Fitting a helical minibinder to a winged-helix domain of SelB

A site that mixes charged and nonpolar groups asks two things of a binder: it must cover the nonpolar surface while leaving each nearby charge with either a partner or access to water. The target here, a Flavonifractor protein containing the fourth winged-helix domain of elongation factor SelB, presented such a site, with alanine, proline and leucine set among arginines and glutamates.

Target sequence: MEALARGGPAAGALPRSPLGSPRPSEEAERELAALYRQLGLAAPAWERVEPRFAGRIKEARRALRRLRERGELAELAPGRYVHRAAAAAAERALRDSFGEHPFRLAQARDILGLSRGDTLLLLELWDSTGVTRREGDARRFT

Starting minibinder, 66 residues: MLTREERRRRRRVRRAYRALRRAFREATDAFLESNGNGLTSEEEDEEFLRYFRRYRRILRRLEALM

Folding the sequences together gives this model.
């Protein structure tokens, strides 16, 4: 019953290699990546994520560093991360709406379903990485 | 191989980096809370972003020295 429900992560998170089980740090890494993919654009502070790994904190911190180094997680603000797939999906949604036309913060916020502050952080990330460029009170994809 | 003086310098830079990162995180969290509750104006948001960009740049410079 509950053991079967707890086996759910094994369906996608822990591949069964004929040669052996993944190391604890590799397991934490896959689990952390999957969690941030599930969180989408909701970038909670790391202190709210870390307790999910009680008993494996060092592995979780190592996993976070590795995912950041590989560019799978982008840092929106200190301790707040977004998975590159979620950022890419958000970018696609806005490109589908605006193409080459400028857009404003409120338009992006409404399409993405985010708070104004969370939208600001995402747009700031994109400005800083060359995905968007500010033009007065609006932004445009580059 | 790092000298004793260079190891001391790197430790000081790491401490400064951690302190700044913590303060910046706390300021960002306070902004997001106020903004999420509708308590910040557009002018306040832009002022926050000016500070945000500056402190992010400083953090990156400190990281490069570690």
């Amino acid at each position: 019953m509950e053991a079967l429900a707890r086996g759910g992560p094994a369906a996608g998170a822990l591949p069964r290699s004929p040669l052996g089980s993944p190391r604890p740090s590799e397991e934490a890494e896959r689990e952390l990546a999957a969690l941030y993919r599930q969180l989408g654009l909701a970038a909670p502070a790391w202190e709210r994520v870390e307790p999910r790994f009680a008993g494996r904190i060092k592995e979780a911190r190592r996993a976070l560093r590795r995912l950041r180094e590989r560019g799978e997680l982008a840092e929106l603000a200190p301790g707040r991360y977004v998975h590159r797939a979620a950022a890419a999906a958000a970018e696609r949604a806005l490109r589908d709406s605006f193409g080459e036309h400028p857009f404003r913060l409120a338009q992006a916020r409404d399409i993405l379903g985010l708070s104004r502050g969370d939208t600001l952080l995402l747009l700031e990330l994109w400005d800083s990485t060359g995905v968007t460029r500010r033009e007065g009170d609006a932004r445009r994809f580059t | 191989m790092l000298t004793r003086e260079e190891r001391r310098r790197r430790r000081r830079v790491r401490r400064a980096y951690r302190a700044l990162r913590r303060a910046f995180r706390e300021a960002t969290d306070a902004f997001l809370e106020s903004n999420g509750n509708g308590l910040t104006s557009e002018e306040e948001d832009e002022e926050f972003l000016r500070y945000f960009r500056r402190y992010r740049r400083i953090l990156r410079r400190l990281e490069a020295l570690m």

All structures and binding outcomes described here were computed, and none was measured. The binder faced the target with two helices. Each design carried one mutation and was compared with its parent, the best design up to that point.

1. Here F52Y lowered predicted binding. In binder helix 2, F52 had rested against target A77, L121 and E124. Tyrosine kept the latter two contacts and formed a hydrogen bond to the backbone of target L76, but left A77. A hydroxyl group must shed water to enter an interface, and the new bond may not have repaid that cost together with the lost packing. The starting design remained the parent.

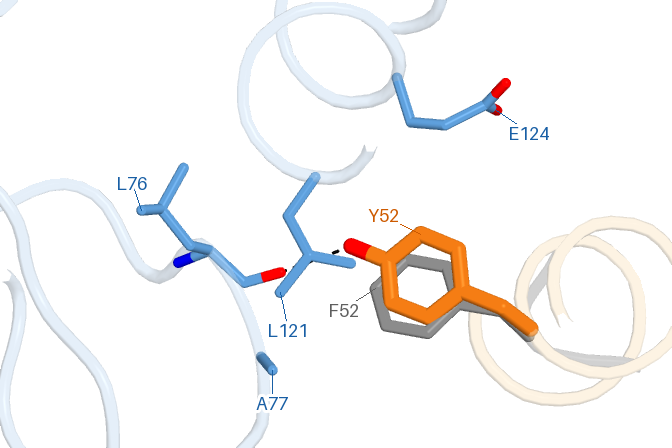
F52Y beside target L76, A77, L121 and E124, with the old side chain gray, the new one orange and target residues blue. Only one of the repeated predictions is pictured each time, with dashes for its possible hydrogen bonds; the text counts only contacts that most of the models share.

2. The L32T design was modelled as probably a looser binder than the parent. From binder helix 1, leucine had reached target R80, G117 and L121, whereas the shorter, more polar threonine reached only L121. The salt bridge from binder D29 to target R80 also disappeared. Reduced coverage apparently outweighed new polar contacts elsewhere, and leucine was kept.

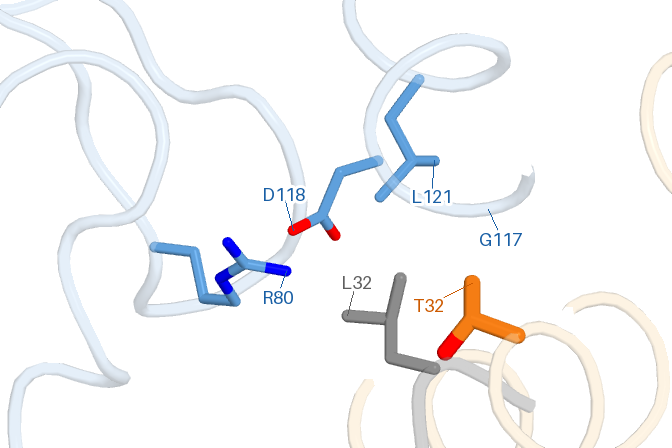
L32T with target R80, G117, D118 and L121.

3. What R21G produced was much weaker predicted binding. Although it lay near the like charge of target R68, this helix 1 arginine had paired with target E75, lain against P78 and hydrogen-bonded to Y81. The glycine variant could not be placed reliably on the target, so its contacts were unknown. Removing the side chain, and perhaps destabilizing the helix, offered a likely explanation. R21 stayed.

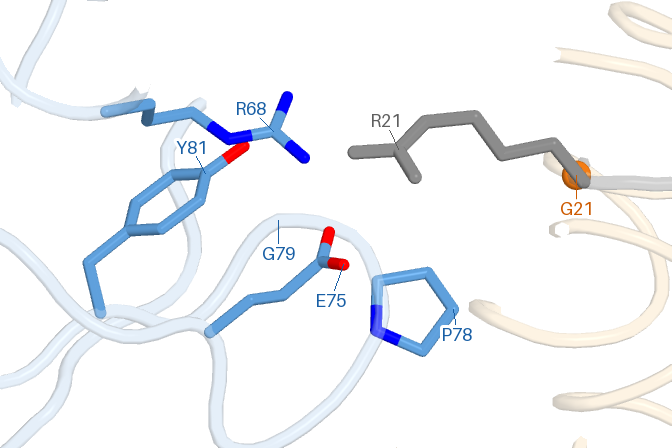
The site of R21G, with target R68, E75, P78 and Y81.

4. Here L32F reduced the computed affinity. Phenylalanine still touched target G117 and L121 but no longer R80, and the binder shifted, separating its R21 from target E75 and its R25 from target P78. The rigid ring seemed to require an unfavorable adjustment of the whole interface. Together with the threonine result, this suggested that shape mattered at position 32, and the parent was retained.

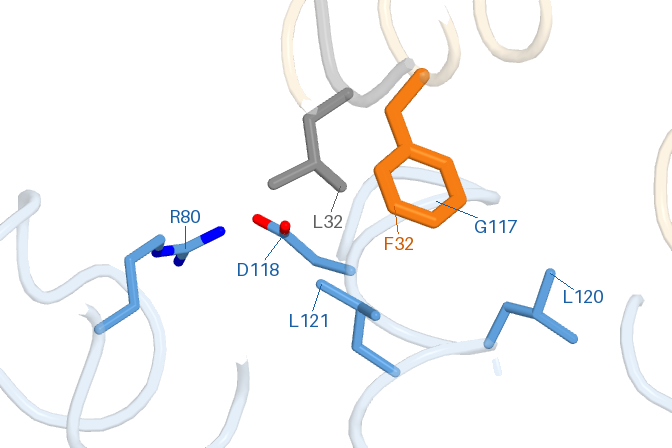
L32F with target R80, G117, L120 and L121.

5. With R56M, the prediction was for tighter binding than the parent's. The arginine in binder helix 2 had formed a salt bridge with target E124. Methionine lay instead against target A77 and P78, and binder E63 gained a salt bridge to target R68. A flexible, nonpolar chain plausibly suited the alanine and proline surface, while binder R53 was still available to pair with target E124. The R56M design became the parent.

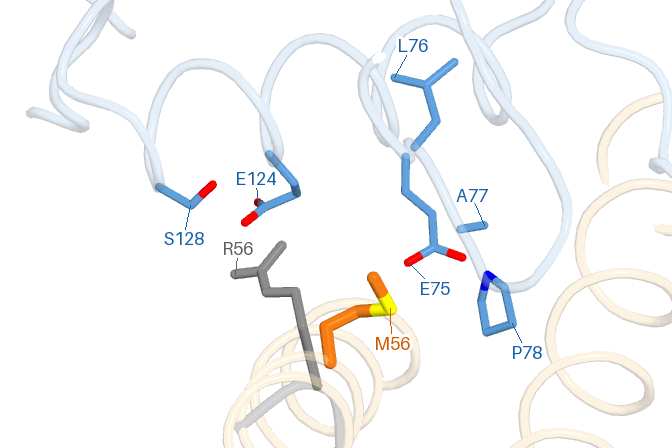
R56M with target E75, A77, P78 and E124.

6. What F52Y produced in the R56M background was, again, weaker predicted binding. Phenylalanine had contacted target A77 and L121; tyrosine touched L121 and E124 and bonded to the L76 backbone. Binder T28 picked up a contact with target A77, evidently without making up the difference. The repeated result suggested that the lengthened ring fitted poorly, and the mutation was dropped.

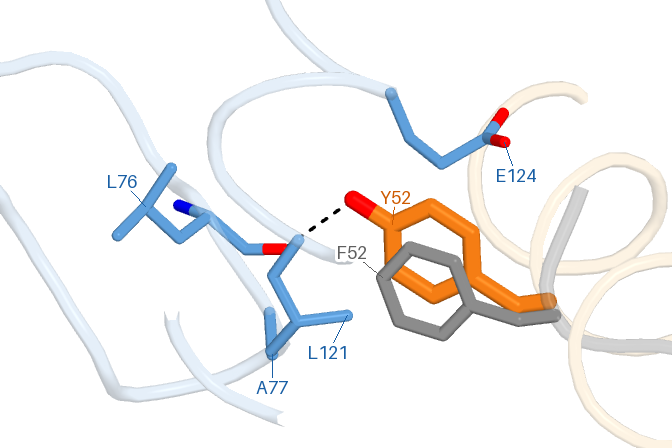
F52Y in the R56M background, with target L76, A77, L121 and E124.

7. Here R53F weakened modelled binding. The helix 2 arginine had formed a salt bridge with target E124 while lying close to the positive target residues R134 and R139. Phenylalanine spread across target L123, E124, D127 and R139. Binder R60 took up a bridge to target E124, but binder M56 lost touch with target P78. A nonpolar ring was probably a poor partner for this largely charged patch, and R53 was kept.

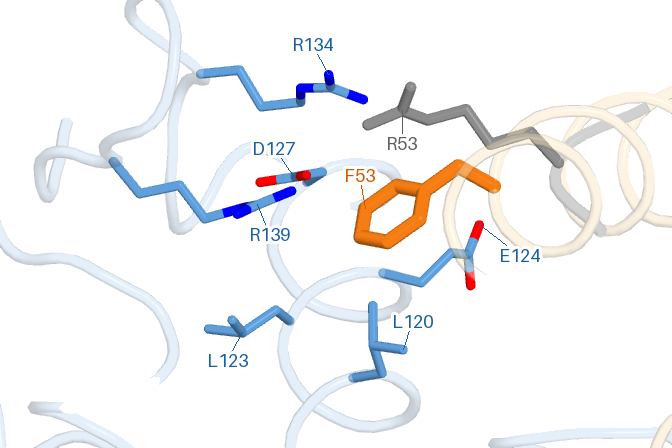
R53F with target L123, E124, D127, R134 and R139.

8. The F52H design was computed to bind more tightly than the parent. Histidine touched target A77 and L121, just as phenylalanine had, but the binder settled into a different position. Binder Y17 now hydrogen-bonded to target R68, and binder R18 lay against target R61 despite their like charges. Binder R21 moved away from both R68 and E75 of the target, and binder D29 lost its bridge to target R80. The local contacts did not explain the gain; possibly the smaller ring allowed a better overall seating. The R56M/F52H design became the parent.

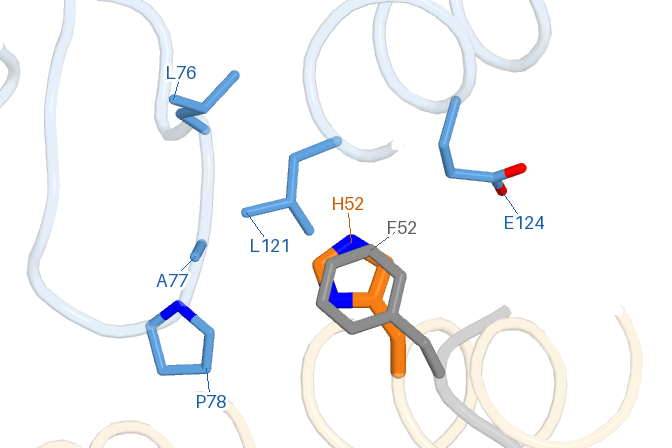
F52H with target L76, A77, P78, L121 and E124.

9. What F24L produced was a large loss of predicted affinity. Both side chains reached from helix 1 to target P78, but with leucine the binder lost the contacts of Y17, F48 and H52 with target R68, L120 and A77, respectively. Aromatic faces stack well on proline rings, and that fit may have positioned both binder helices in a way that leucine could not. F24 was retained.

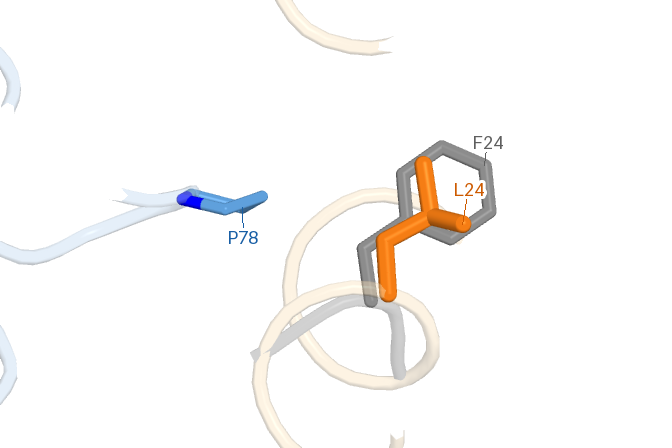
F24L beside target P78.

10. Here D29E lowered the expected affinity. The aspartate in helix 1 had no stable partner on the target in this parent, and the longer glutamate formed a salt bridge with target R80. However, the binder moved, and its Y17 and R18 parted from target R68 and R61. The new ion pair seemed to be worth less than the arrangement it displaced, so D29 stayed.

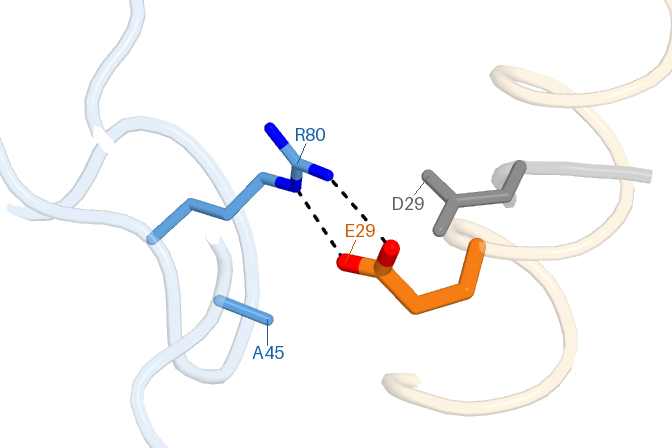
D29E with target A45 and R80.

11. For N35D, the prediction was far looser binding than the parent's. The helix 1 asparagine had made no persistent target contact in the parent. Aspartate formed a salt bridge with target R116 and a hydrogen bond to the G117 backbone, but the binder again shifted, and its Y17 and R18 lost their partners. The added charge may have drawn it into a poorer position. The mutation was not carried forward.

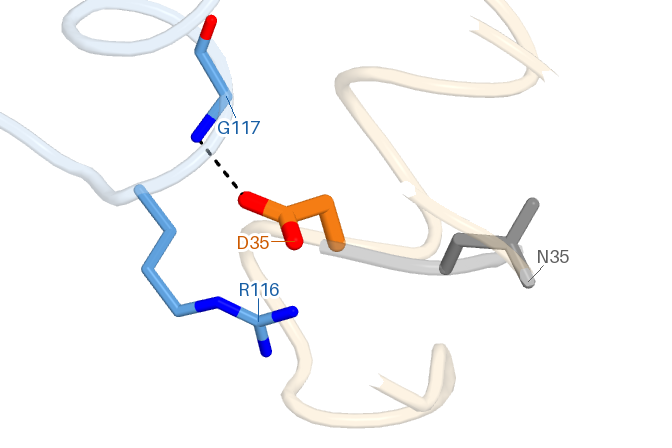
N35D with target R116 and G117, the old binder superimposed on the new pose.

12. What T28V produced was weaker modelled binding. Threonine in helix 1 had only grazed target P78, whereas valine, similar in shape but nonpolar, settled against target A77. The binder moved and gained contacts through D29, F31 and N35, at the expense of those from its Y17 and R18 to target R68 and R61. That exchange was apparently unfavorable, and T28 was kept.

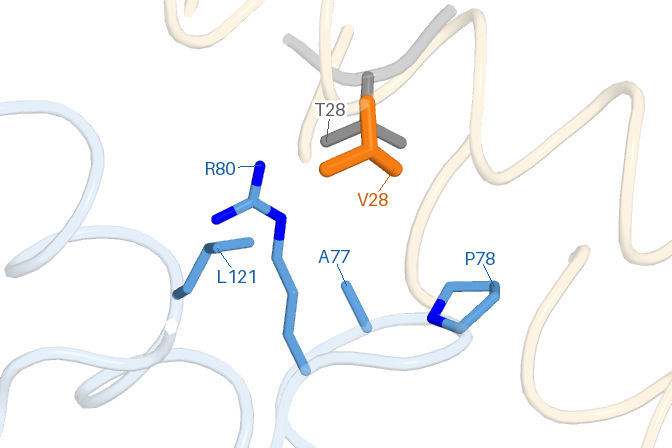
T28V with target A77, P78, R80 and L121.

13. Here F48W sharply lowered predicted binding. The helix 2 phenylalanine had covered both L120 and L121 of the target, while tryptophan touched only L121. The binder was displaced, and its Y17 and R18 lost their contacts with target R68 and R61. The indole was probably too bulky to lie across the two leucines, and the parent stood.

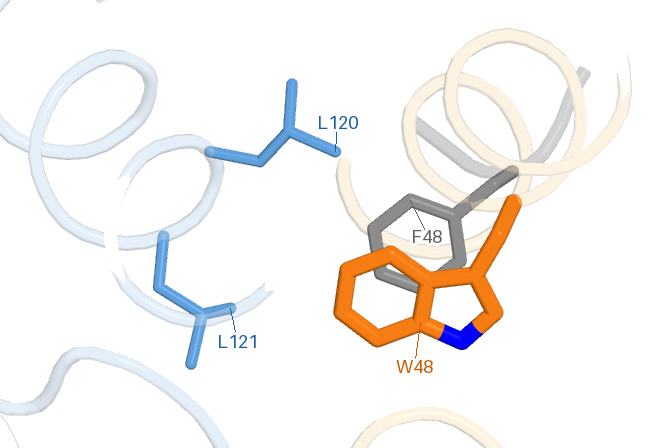
F48W beside target L120 and L121.

14. The R21I design was expected to bind more loosely than the parent, in which the arginine lay along target P78 and G79 and hydrogen-bonded to Y81. Isoleucine preserved only the P78 contact. As with glycine, the result suggested that this position needed both the reach of arginine and its polar tip, even without a salt bridge to target E75. R21 remained.

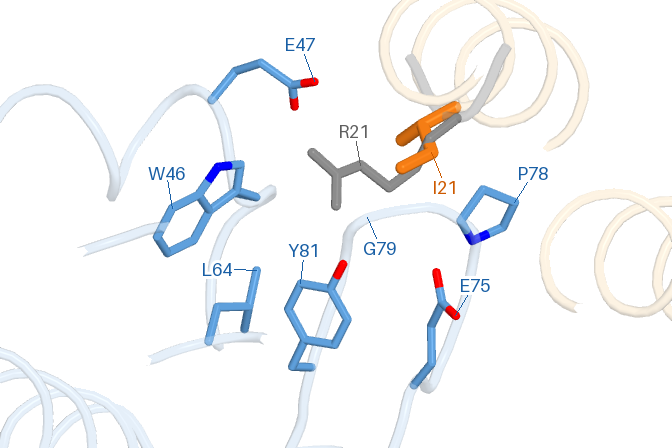
R21I with target E75, P78, G79 and Y81.

15. What L32Q produced was weaker computed binding. Leucine had rested on target G117; glutamine kept that contact and added a hydrogen bond to its backbone, while binder R21 gained a bridge to target E47. These contacts did not account for the decline, although the cost of desolvating an amide might have. Leucine was kept, having fared better than a smaller, a larger and a similarly sized polar replacement.

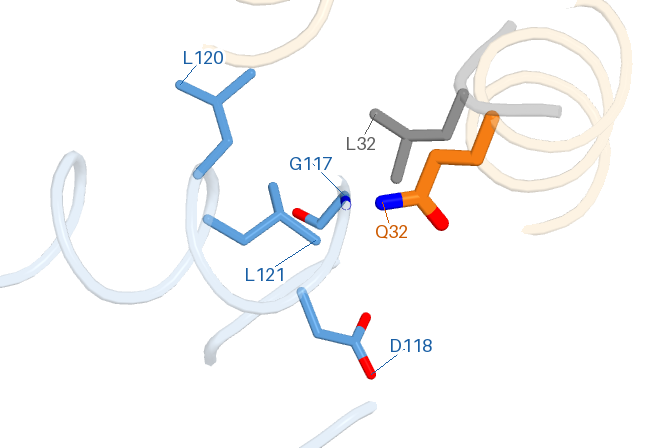
L32Q with target G117, D118, L120 and L121.

16. Here L49K greatly reduced predicted affinity. The helix 2 leucine had touched target L120 and E124. Lysine kept only the L120 contact and brought a positive charge close to target R134, and binder Y17 and R18 lost their partners as well. Repulsion combined with poorer packing was the likely cause, and L49 was retained.

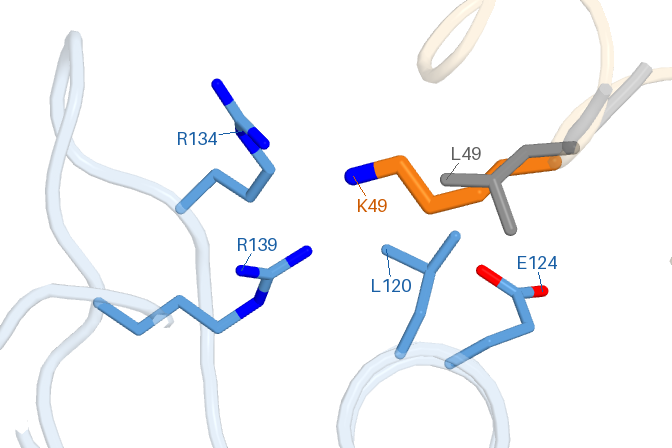
L49K with target L120, E124, R134 and R139.

17. The R18I design was modelled as far looser in binding than the parent. The helix 1 arginine had lain against target R61, whereas isoleucine found no lasting contact. Binder Y17, R22 and E42 also lost interactions with target R68, E47 and D137, respectively. Arginines can stack despite their shared charge, and such packing may have helped to hold the helix in place. The parent was unchanged.

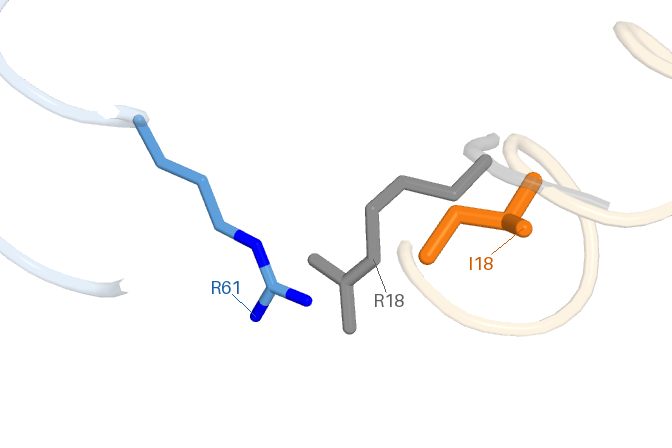
R18I beside target R61.

The best design overall was therefore R56M/F52H, from design 8. It had a confidently modelled interface and was predicted to bind far better than the starting minibinder.

Final sequence: MLTREERRRRRRVRRAYRALRRAFREATDAFLESNGNGLTSEEEDEEFLRYHRRYMRILRRLEALM

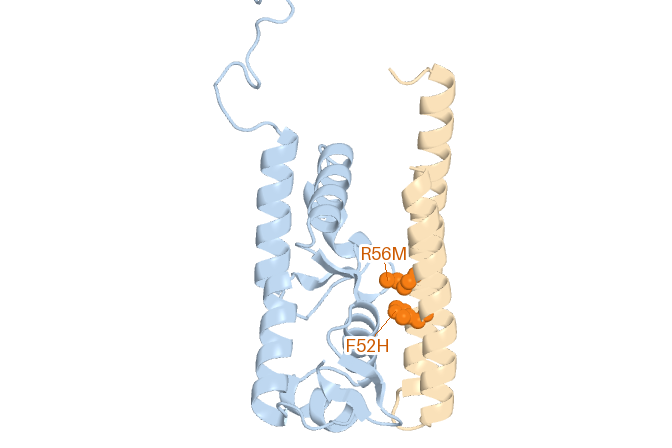
The final complex, with the target pale blue, the binder pale orange and the side chains changed by R56M/F52H as orange spheres.

For this target, the predictions favored a binder that covered two nonpolar patches with closely fitted side chains. Around target A77 and P78, they preferred an aromatic ring at binder position 24, the compact ring of histidine at 52 and a flexible, nonpolar methionine at 56. Along target G117, L120 and L121, they preferred leucine at binder positions 32 and 49 and phenylalanine at 48.

Around these patches, the predictions favored arginine at binder positions 18, 21 and 53, facing target R61, Y81 and E124, respectively. The final model also paired binder R22 and R25 with target E47, and binder D45, E46 and E63 with target R116, R134 and R68, although those positions were never varied. The hydrogen bond from binder Y17 to target R68 vanished in many poorer designs, but its own contribution was not isolated.

The predictions disfavored larger side chains at binder positions 32, 48 and 52, polar replacements at 32, a positive charge at 49, and nonpolar substitutes for the arginines at 18, 21 and 53. They also weighed against the added contacts tried at 28, 29 and 35, where each local gain came with a shift of the whole binder and a loss of contacts elsewhere.